The binder covers a patch where helices, strands and loops meet on a muconolactone isomerase domain-containing protein from Sphingomonadales. This surface mixes small glycines and alanines with larger hydrophobic and charged side chains.

Target sequence: MLYLVKLYADQQALGGGDKRIEIGAGDAAQARLWKAEGRLMGLWRRADCGGAVFVIDAESHEALASDLQALPLFPYLRNIKVTPLLAHPAFPECSKS

The starting minibinder, 81 residues long: SLEELRKLEKIFEENGGGGYFFSFLQSLMPDKSVEELARLDLEQVERVIEFLEKEGDEEYEYDIRILKKKRDAYREFLAQQ

Folding the sequences together gives this model.
């Protein structure tokens, strides 16, 4: 099932230095993995630069929760909104992973 | 380079713009230099600032302020290159 995920990162709590660099690299590795698995349908930067919006294919809410928890950034994520999506019957090709 | 990343990260810390996204971006685009990526992201940030300022809606004042901090951090870094 596709899920629309919207979130912010608490950049103040994240801090700076090498930790931020390592977290960024780890999150990038996870996004590459989701894309390689054919599960990352889209990734957008929020225009305020405070977070992200993405569409991901996951087997369940529990599997999605595990995917989010795999991100090194997860302890600093805020305002996580998850919306399950159904394919629109007129444009089924737009929902294909 | 890691040295350039740490330099930019320090500028972000001083300006409050946050360096996480840049490290994420650099990790996804390892064929681009830190300078090239900073120029690319600065261009995008400047376009968003311009768009939001033209809207004139006070609802965007906080977002514009945060974006200007990120813009200034990139400009400071690039001026040292």
């Amino acid at each position: 099932m596709l899920y629309l995920v919207k979130l912010y990162a608490d950049q103040q709590a994240l801090g700076g230095g090498d930790k931020r660099i390592e977290i960024g690299a780890g999150d990038a590795a996870q996004a590459r993995l989701w894309k390689a698995e054919g599960r990352l349908m889209g990734l957008w930067r929020r225009a305020d630069c405070g977070g992200a919006v993405f569409v991901i294919d996951a087997e369940s809410h529990e599997a999605l929760a595990s995917d989010l928890q795999a991100l090194p950034l997860f302890p600093y994520l805020r305002n996580i909104k998850v919306t399950p999506l159904l394919a629109h019957p007129a444009f089924p090709e737009c929902s294909k992973s | 380079s890691l040295e350039e990343l740490r330099k930019l990260e320090k500028i972000f810390e001083e300006n409050g713009g946050g360096g996480y996204f840049f490290s994420f971006l650099q990790s996804l685009m390892p064929d681009k230099s830190v300078e090239e990526l900073a120029r690319l992201d600065l261009e995008q940030v400047e376009r968003v600032i311009e768009f939001l300022e033209k809207e004139g809606d006070e609802e965007y004042e906080y977002d514009i302020r945060i974006l200007k901090k990120k813009r200034d951090a990139y400009r400071e870094f690039l001026a040292q290159q």

All structures and binding effects described here are model predictions, not experimental findings.

The starting design has no reliable pose, so its contacts are unknown. Is changing Glu14 to Lys in its first helix and Gly18 to Tyr in the following loop predicted to strengthen binding? Yes, greatly, and this becomes the running best. Tyr18 rests against target Gln11, Gly15 and Gly16, and its backbone hydrogen-bonds to target Arg20. Lys14 makes no lasting contact. The ring may help seat the loop, but either change could be responsible.

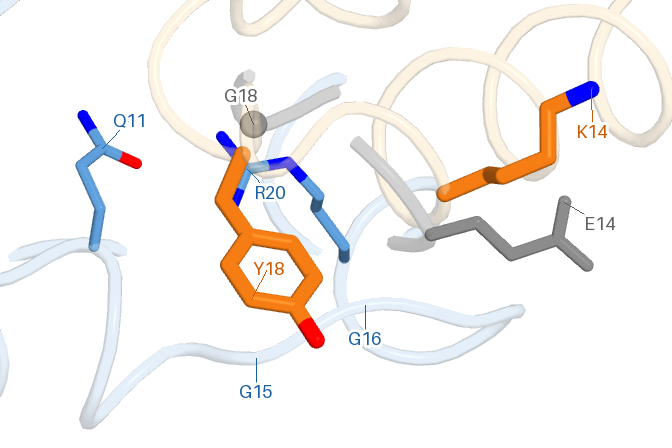
Gly18 to Tyr and Glu14 to Lys, with old side chains gray, new ones orange, and target Gln11, Gly15, Gly16 and Arg20 blue. Throughout, dashed lines are the polar contacts of just the one model drawn; the text goes by what most predictions agree on, which may be fewer bonds.

Binder Leu5, in the first helix, leans on target Ile21, while Leu67, in the fourth, grazes target Ala47 and Cys49. Should we expect Leu5 to Asn and Leu67 to Met to leave binding intact, or alter it? Alter it, much for the worse in the model. The pose shifts, Asn5 has no stable partner, Met67 brushes target Arg45, and salt bridges to target Asp18 and Arg20 disappear. Polar asparagine is probably a poor match for isoleucine.

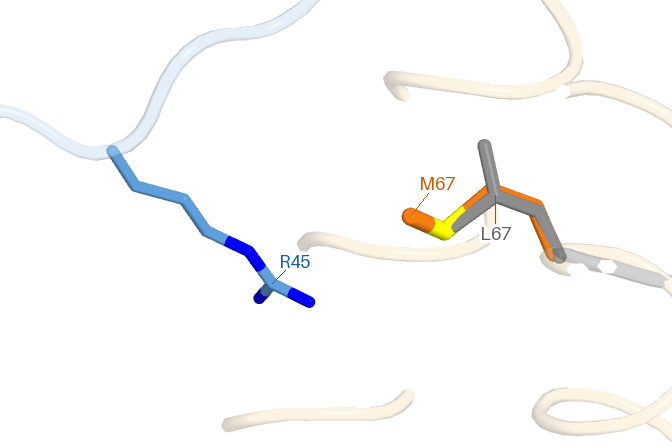
Leu67 to Met beside target Arg45, with the old binder laid onto the new pose.

In the binder's second helix, Gly19 lightly meets target Gln11, Arg20 and Cys49, and Ser27 sits on target Ala25. In the third, Asp41 forms a salt bridge with target Arg45. Is it true that Gly19 to Glu, Ser27 to Asn and Asp41 to Glu would impair recognition? True, predicted recognition suffers badly. Glu41 keeps the bridge and Asn27 adds a backbone hydrogen bond to target Arg32, but Glu19 only skims target Arg20, which loses its bond to binder Tyr18. The larger side chains may unsettle a close fit.

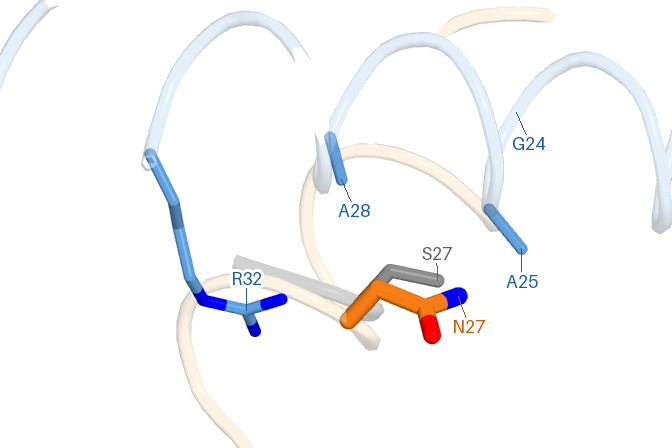
Ser27 to Asn with target Gly24, Ala25, Ala28 and Arg32.

Also in the second helix, Ser23 touches target Ile21 and hydrogen-bonds to the backbone of target Arg20, while Leu28 lies against target Ala28 and Arg32. Do Gly19 to Met, Ser23 to Ile and Leu28 to Ala make a stronger binder? No, it is predicted to be far weaker. No dependable pose emerges, so contacts cannot tell us why.

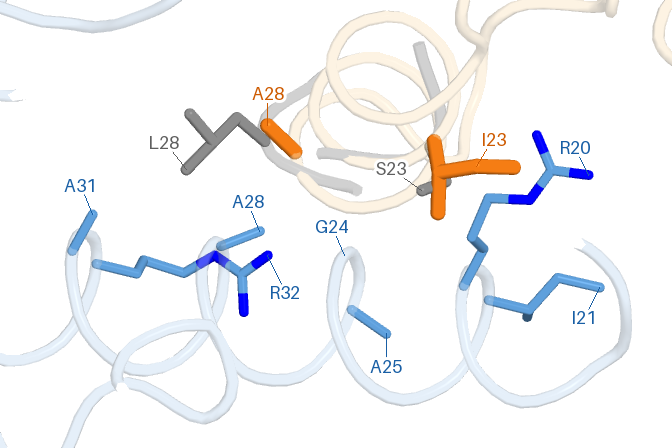
Ser23 to Ile and Leu28 to Ala with target residues including Arg20, Ile21, Ala28 and Arg32.

Binder Glu9, in the first helix, forms a salt bridge with target Arg20, and the two serines still touch target Ile21 and Ala25. Are Glu9 to Gln, Ser23 to Ile and Ser27 to Ala predicted to tighten binding? Yes, and all three join the running best. Gln9 gives up the bridge, Ile23 nestles against target Arg20 and Ile21, and the backbone of Ala27 bonds to target Arg32. The backbones of binder Gly19 and Tyr20 gain hydrogen bonds to target Gln11. A more hydrophobic helix face may sit better here, and Ile23 alone seems unlikely to explain the previous trial.

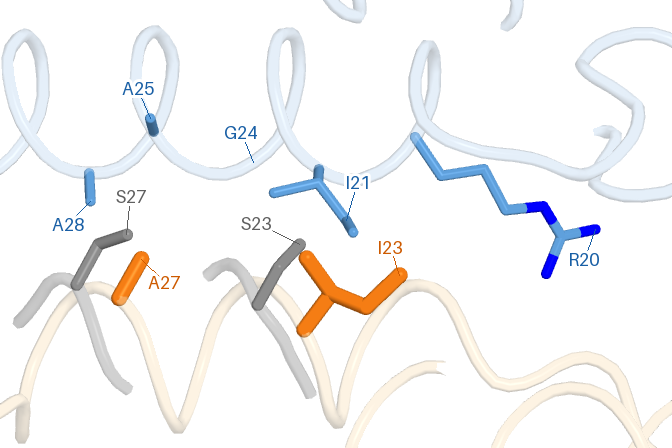
Ser27 to Ala and Ser23 to Ile with target Arg20, Ile21, Gly24, Ala25 and Ala28.

Binder Glu13, in the first helix, just reaches target Gly16, and Ile66, in the fourth, rests on target Asp48. Would Glu13 to Arg and Ile66 to Leu preserve binding or shift it? Predicted binding is preserved, and the running best stays. Both contacts persist, suggesting that charge matters little at position 13 and that leucine can stand in for isoleucine.

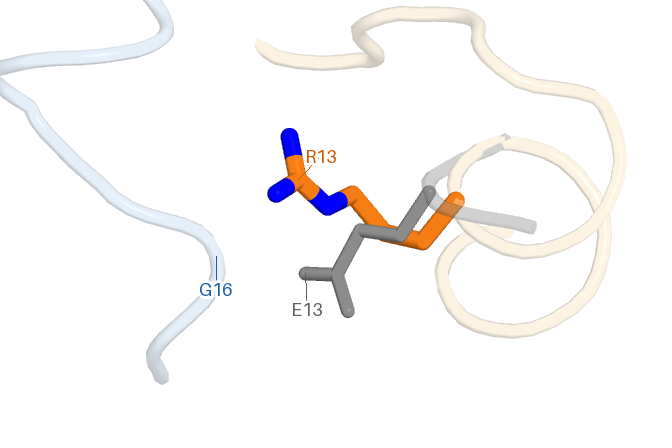
Glu13 to Arg near target Gly16.

Arg6, in the binder's first helix, makes a salt bridge with target Asp18, and Phe24, in the second, covers target Asp27, Ala28 and Leu43. Is it true that Arg6 to His and Phe24 to Leu would impair recognition? Not true; modelled recognition holds steady, though neither change is kept. His6 hydrogen-bonds to target Asp18, and Leu24 still meets target Asp27 and Ala28, apparently retaining enough of each role.

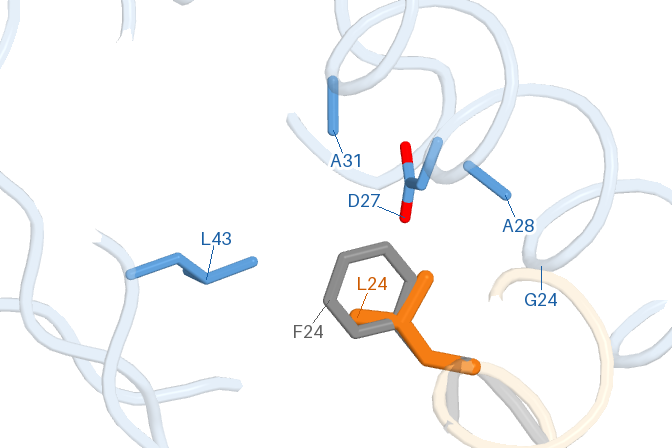
Phe24 to Leu with target Gly24, Asp27, Ala28, Ala31 and Leu43.

Binder Phe24 and Leu28 both lie on target Ala28, while Leu25 grazes target Arg45. Do Phe24 to Ile, Leu25 to Phe and Leu28 to Ala give a stronger binder? No, a much weaker one is predicted. Ile24 no longer reaches target Leu43, Phe25 finds no consistent partner, and the new alanine keeps only a backbone bond to target Arg32. Both backbone bonds to target Gln11 vanish. Lost hydrophobic coverage is a plausible cause.

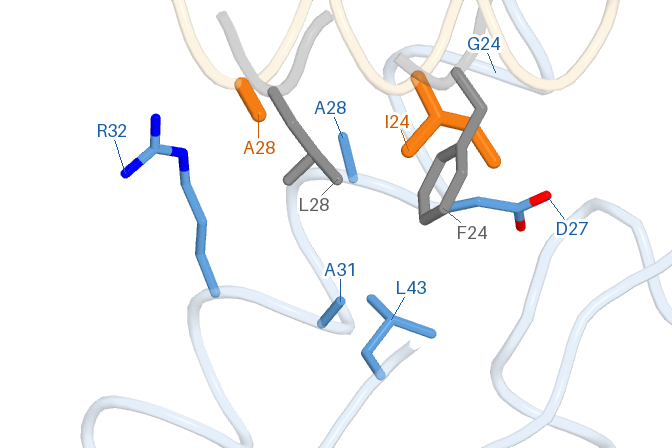
Phe24 to Ile and Leu28 to Ala with target residues including Asp27, Ala28, Arg32 and Leu43.

Binder Tyr18 now contacts target Gln11 and Gln12, and Lys70, in the fourth helix, contacts target Cys49. Are Tyr18 to Gly and Lys70 to Asn predicted to strengthen binding? No, it appears comparable, and the running best stands. Gly18 brushes target Gln11 and Cys49, and Asn70 keeps the lysine's contact. The tyrosine ring seems dispensable in this design.

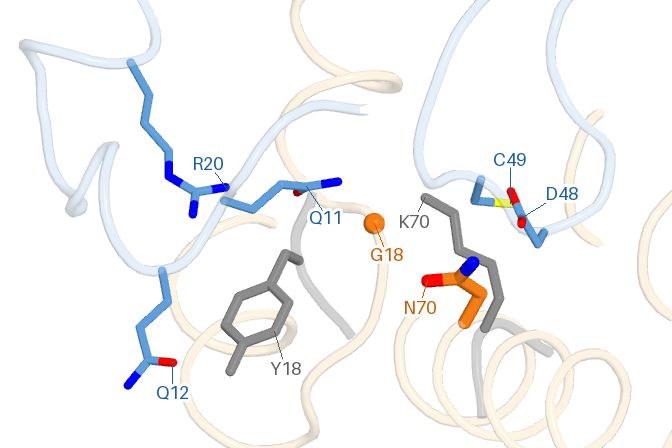
Tyr18 to Gly and Lys70 to Asn with target Gln11, Gln12, Arg20, Asp48 and Cys49.

Asp63, in the binder's fourth helix, sits close to the similarly charged target Asp48. Should we expect Asp63 to Glu, with Tyr18 to Arg beside target Gln11 and Gln12, to leave binding intact or alter it? Alter it for the better, by prediction, and both enter the running best. Arg18 lies against target Cys49 and hydrogen-bonds to the backbone of target Asp48, a residue that Glu63 only skims. The new bond or eased repulsion could account for the gain.

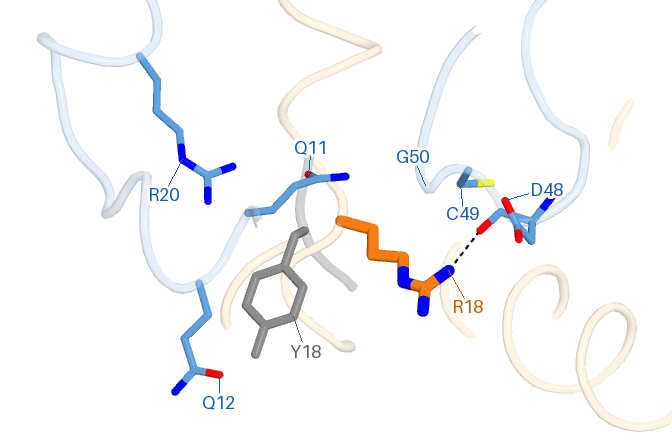
Tyr18 to Arg with target residues including Gln11, Gln12, Asp48 and Cys49.

Binder Arg18 holds that target loop, while Ala27 lightly meets target Gly24, Ala25, Ala28 and Arg32. Would Arg18 to Gly and Ala27 to Asn impair recognition? They would, in the model. Gly18 loses the loop bond, while Asn27 presses on target Ala25 and Ala28 and bonds through its backbone to target Arg32. The cost may come from the lost bond or from placing a polar amide against alanines.

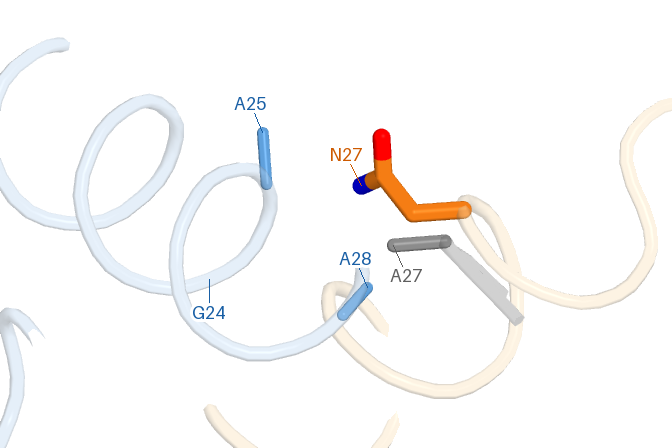
Ala27 to Asn with target Gly24, Ala25 and Ala28.

Tyr20, in the binder's second helix, contacts target Gln11, Leu14, Ile23, Gly24 and Leu73 and hydrogen-bonds to target Asp27. Binder Asp41 still pairs with target Arg45. Do Tyr20 to Ile and Asp41 to Gln make a stronger binder? No, predicted binding is far weaker, with no trustworthy pose. Isoleucine lacks the ring and hydroxyl, glutamine lacks the charge, and either loss could matter.

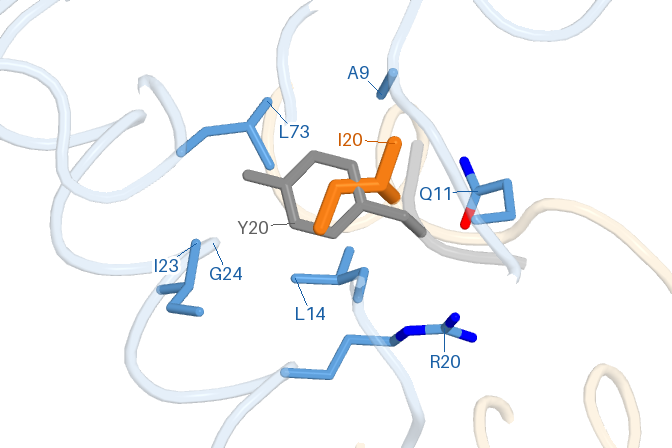
Tyr20 to Ile with target residues including Gln11, Leu14, Ile23, Gly24 and Leu73.

Next door, binder Phe21 rests on target Ala9, Gln11, Gly50 and Gly51, while binder Leu5 remains on target Ile21. Are Leu5 to Arg and Phe21 to Trp predicted to improve binding? No, it appears much weaker. Trp21 reaches further, to target Leu7, Ala52 and Leu73, and bonds to the backbone of target Gly50. Yet Arg5 scarcely meets target Ile21, and binder Arg18 loses its hold on the target loop. Those losses may outweigh the added contacts.

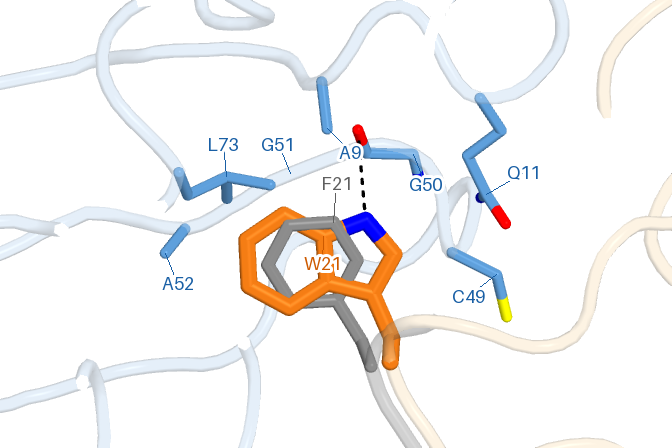
Phe21 to Trp with target residues including Ala9, Gly50, Gly51, Ala52 and Leu73.

Binder Ile23 lies on target Arg20 and Ile21, Glu63 skims target Asp48, and Leu67 grazes target Ala47 and Cys49. Would Ile23 to Met, Glu63 to Lys and Leu67 to Lys preserve binding or shift it? Computed binding shifts sharply for the worse, leaving no reliable pose to inspect. Possibly the lysines bring too much positive charge near target Arg45, or methionine fits less snugly.

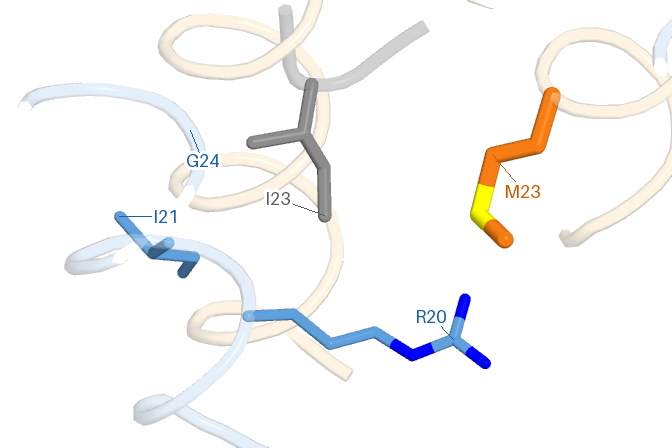
Ile23 to Met, laid onto the earlier design's pose, with target Arg20, Ile21 and Gly24.

Gln44, in the binder's third helix, hydrogen-bonds to target Arg45, and Arg18 engages target Asp48 and Cys49. Is it true that Arg18 to Gly and Gln44 to Glu would impair recognition? Not true; predicted recognition improves, giving a new running best. Gly18 brushes target Gln11 and Cys49, Glu44 only just reaches target Arg45, and Glu63 settles on target Ala47. These contacts explain little, though glutamate may attract the arginine from a distance. Since Gly18 is tolerated here, Asn27 looks the likelier cause when those two came together.

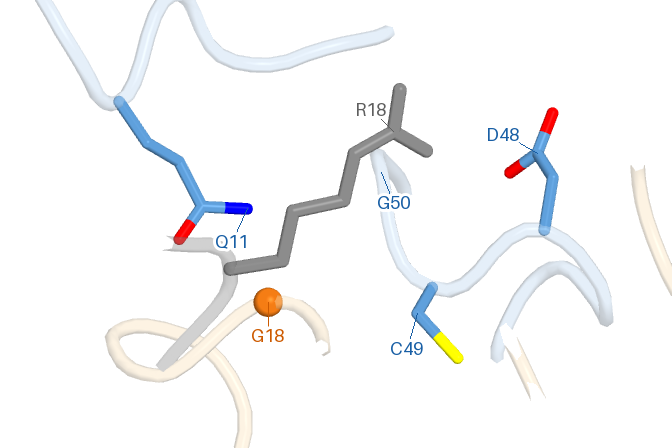
Arg18 to Gly with target Gln11, Asp48, Cys49 and Gly50.

Binder Gln9 makes slight contact with target Arg20, as does Pro30, in the loop after the second helix, with target Arg32. Do Gln9 to Arg and Pro30 to Gln give a stronger binder? No, a far weaker one is predicted, without a credible pose. Contacts do not explain this, although the arginines might repel and losing proline might loosen the loop.

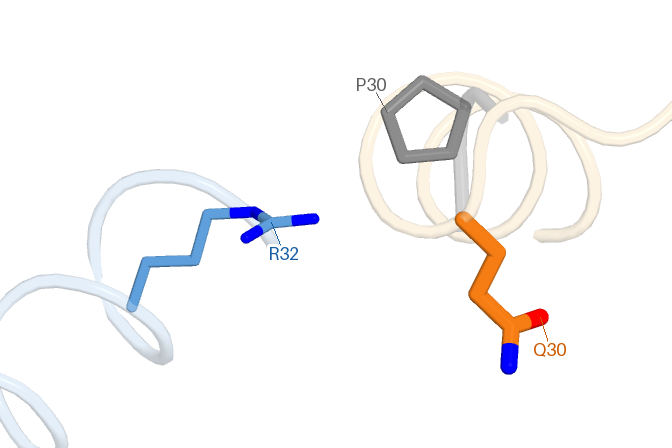
Pro30 to Gln near target Arg32, laid onto the earlier design's pose.

The overall best design carries Glu9 to Gln, Glu14 to Lys, Ser23 to Ile, Ser27 to Ala, Gln44 to Glu and Asp63 to Glu, with position 18 back at glycine. Its interface is confidently modelled, and it is predicted to bind far better than the start.

Its sequence: SLEELRKLQKIFEKNGGGGYFFIFLQALMPDKSVEELARLDLEEVERVIEFLEKEGDEEYEYEIRILKKKRDAYREFLAQQ

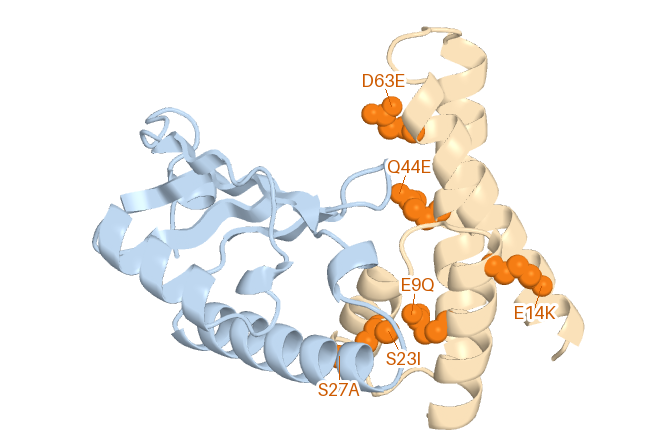
The final complex, with the target pale blue, the binder pale orange, and side chains that differ from the start as orange spheres.

The predictions favor a binder whose second helix carries the interface with a largely hydrophobic face. Tyr20 supplies a ring and a hydrogen bond to target Asp27, Phe21 covers target Ala9, Gly50 and Gly51, and Ile23 joins Leu5 on target Ile21. Phenylalanine or leucine at position 24, together with Leu28, covers target Ala28, while binder positions 19 and 27 stay small. Around this face, they favor a polar partner at position 6 for target Asp18, acidic residues at 41 and 44 near target Arg45, and aliphatic residues at 66 and 67 against the target loop from Ala47 to Cys49. Binder position 18 accepts varied side chains.

Because every trial combines changes, the cautions are tentative. The predictions disfavor designs with polar residues at binder position 5, larger ones at 19, asparagine at 27, alanine at 28 or lysines at 63 and 67, and those that give up both Tyr20 and the charge at 41.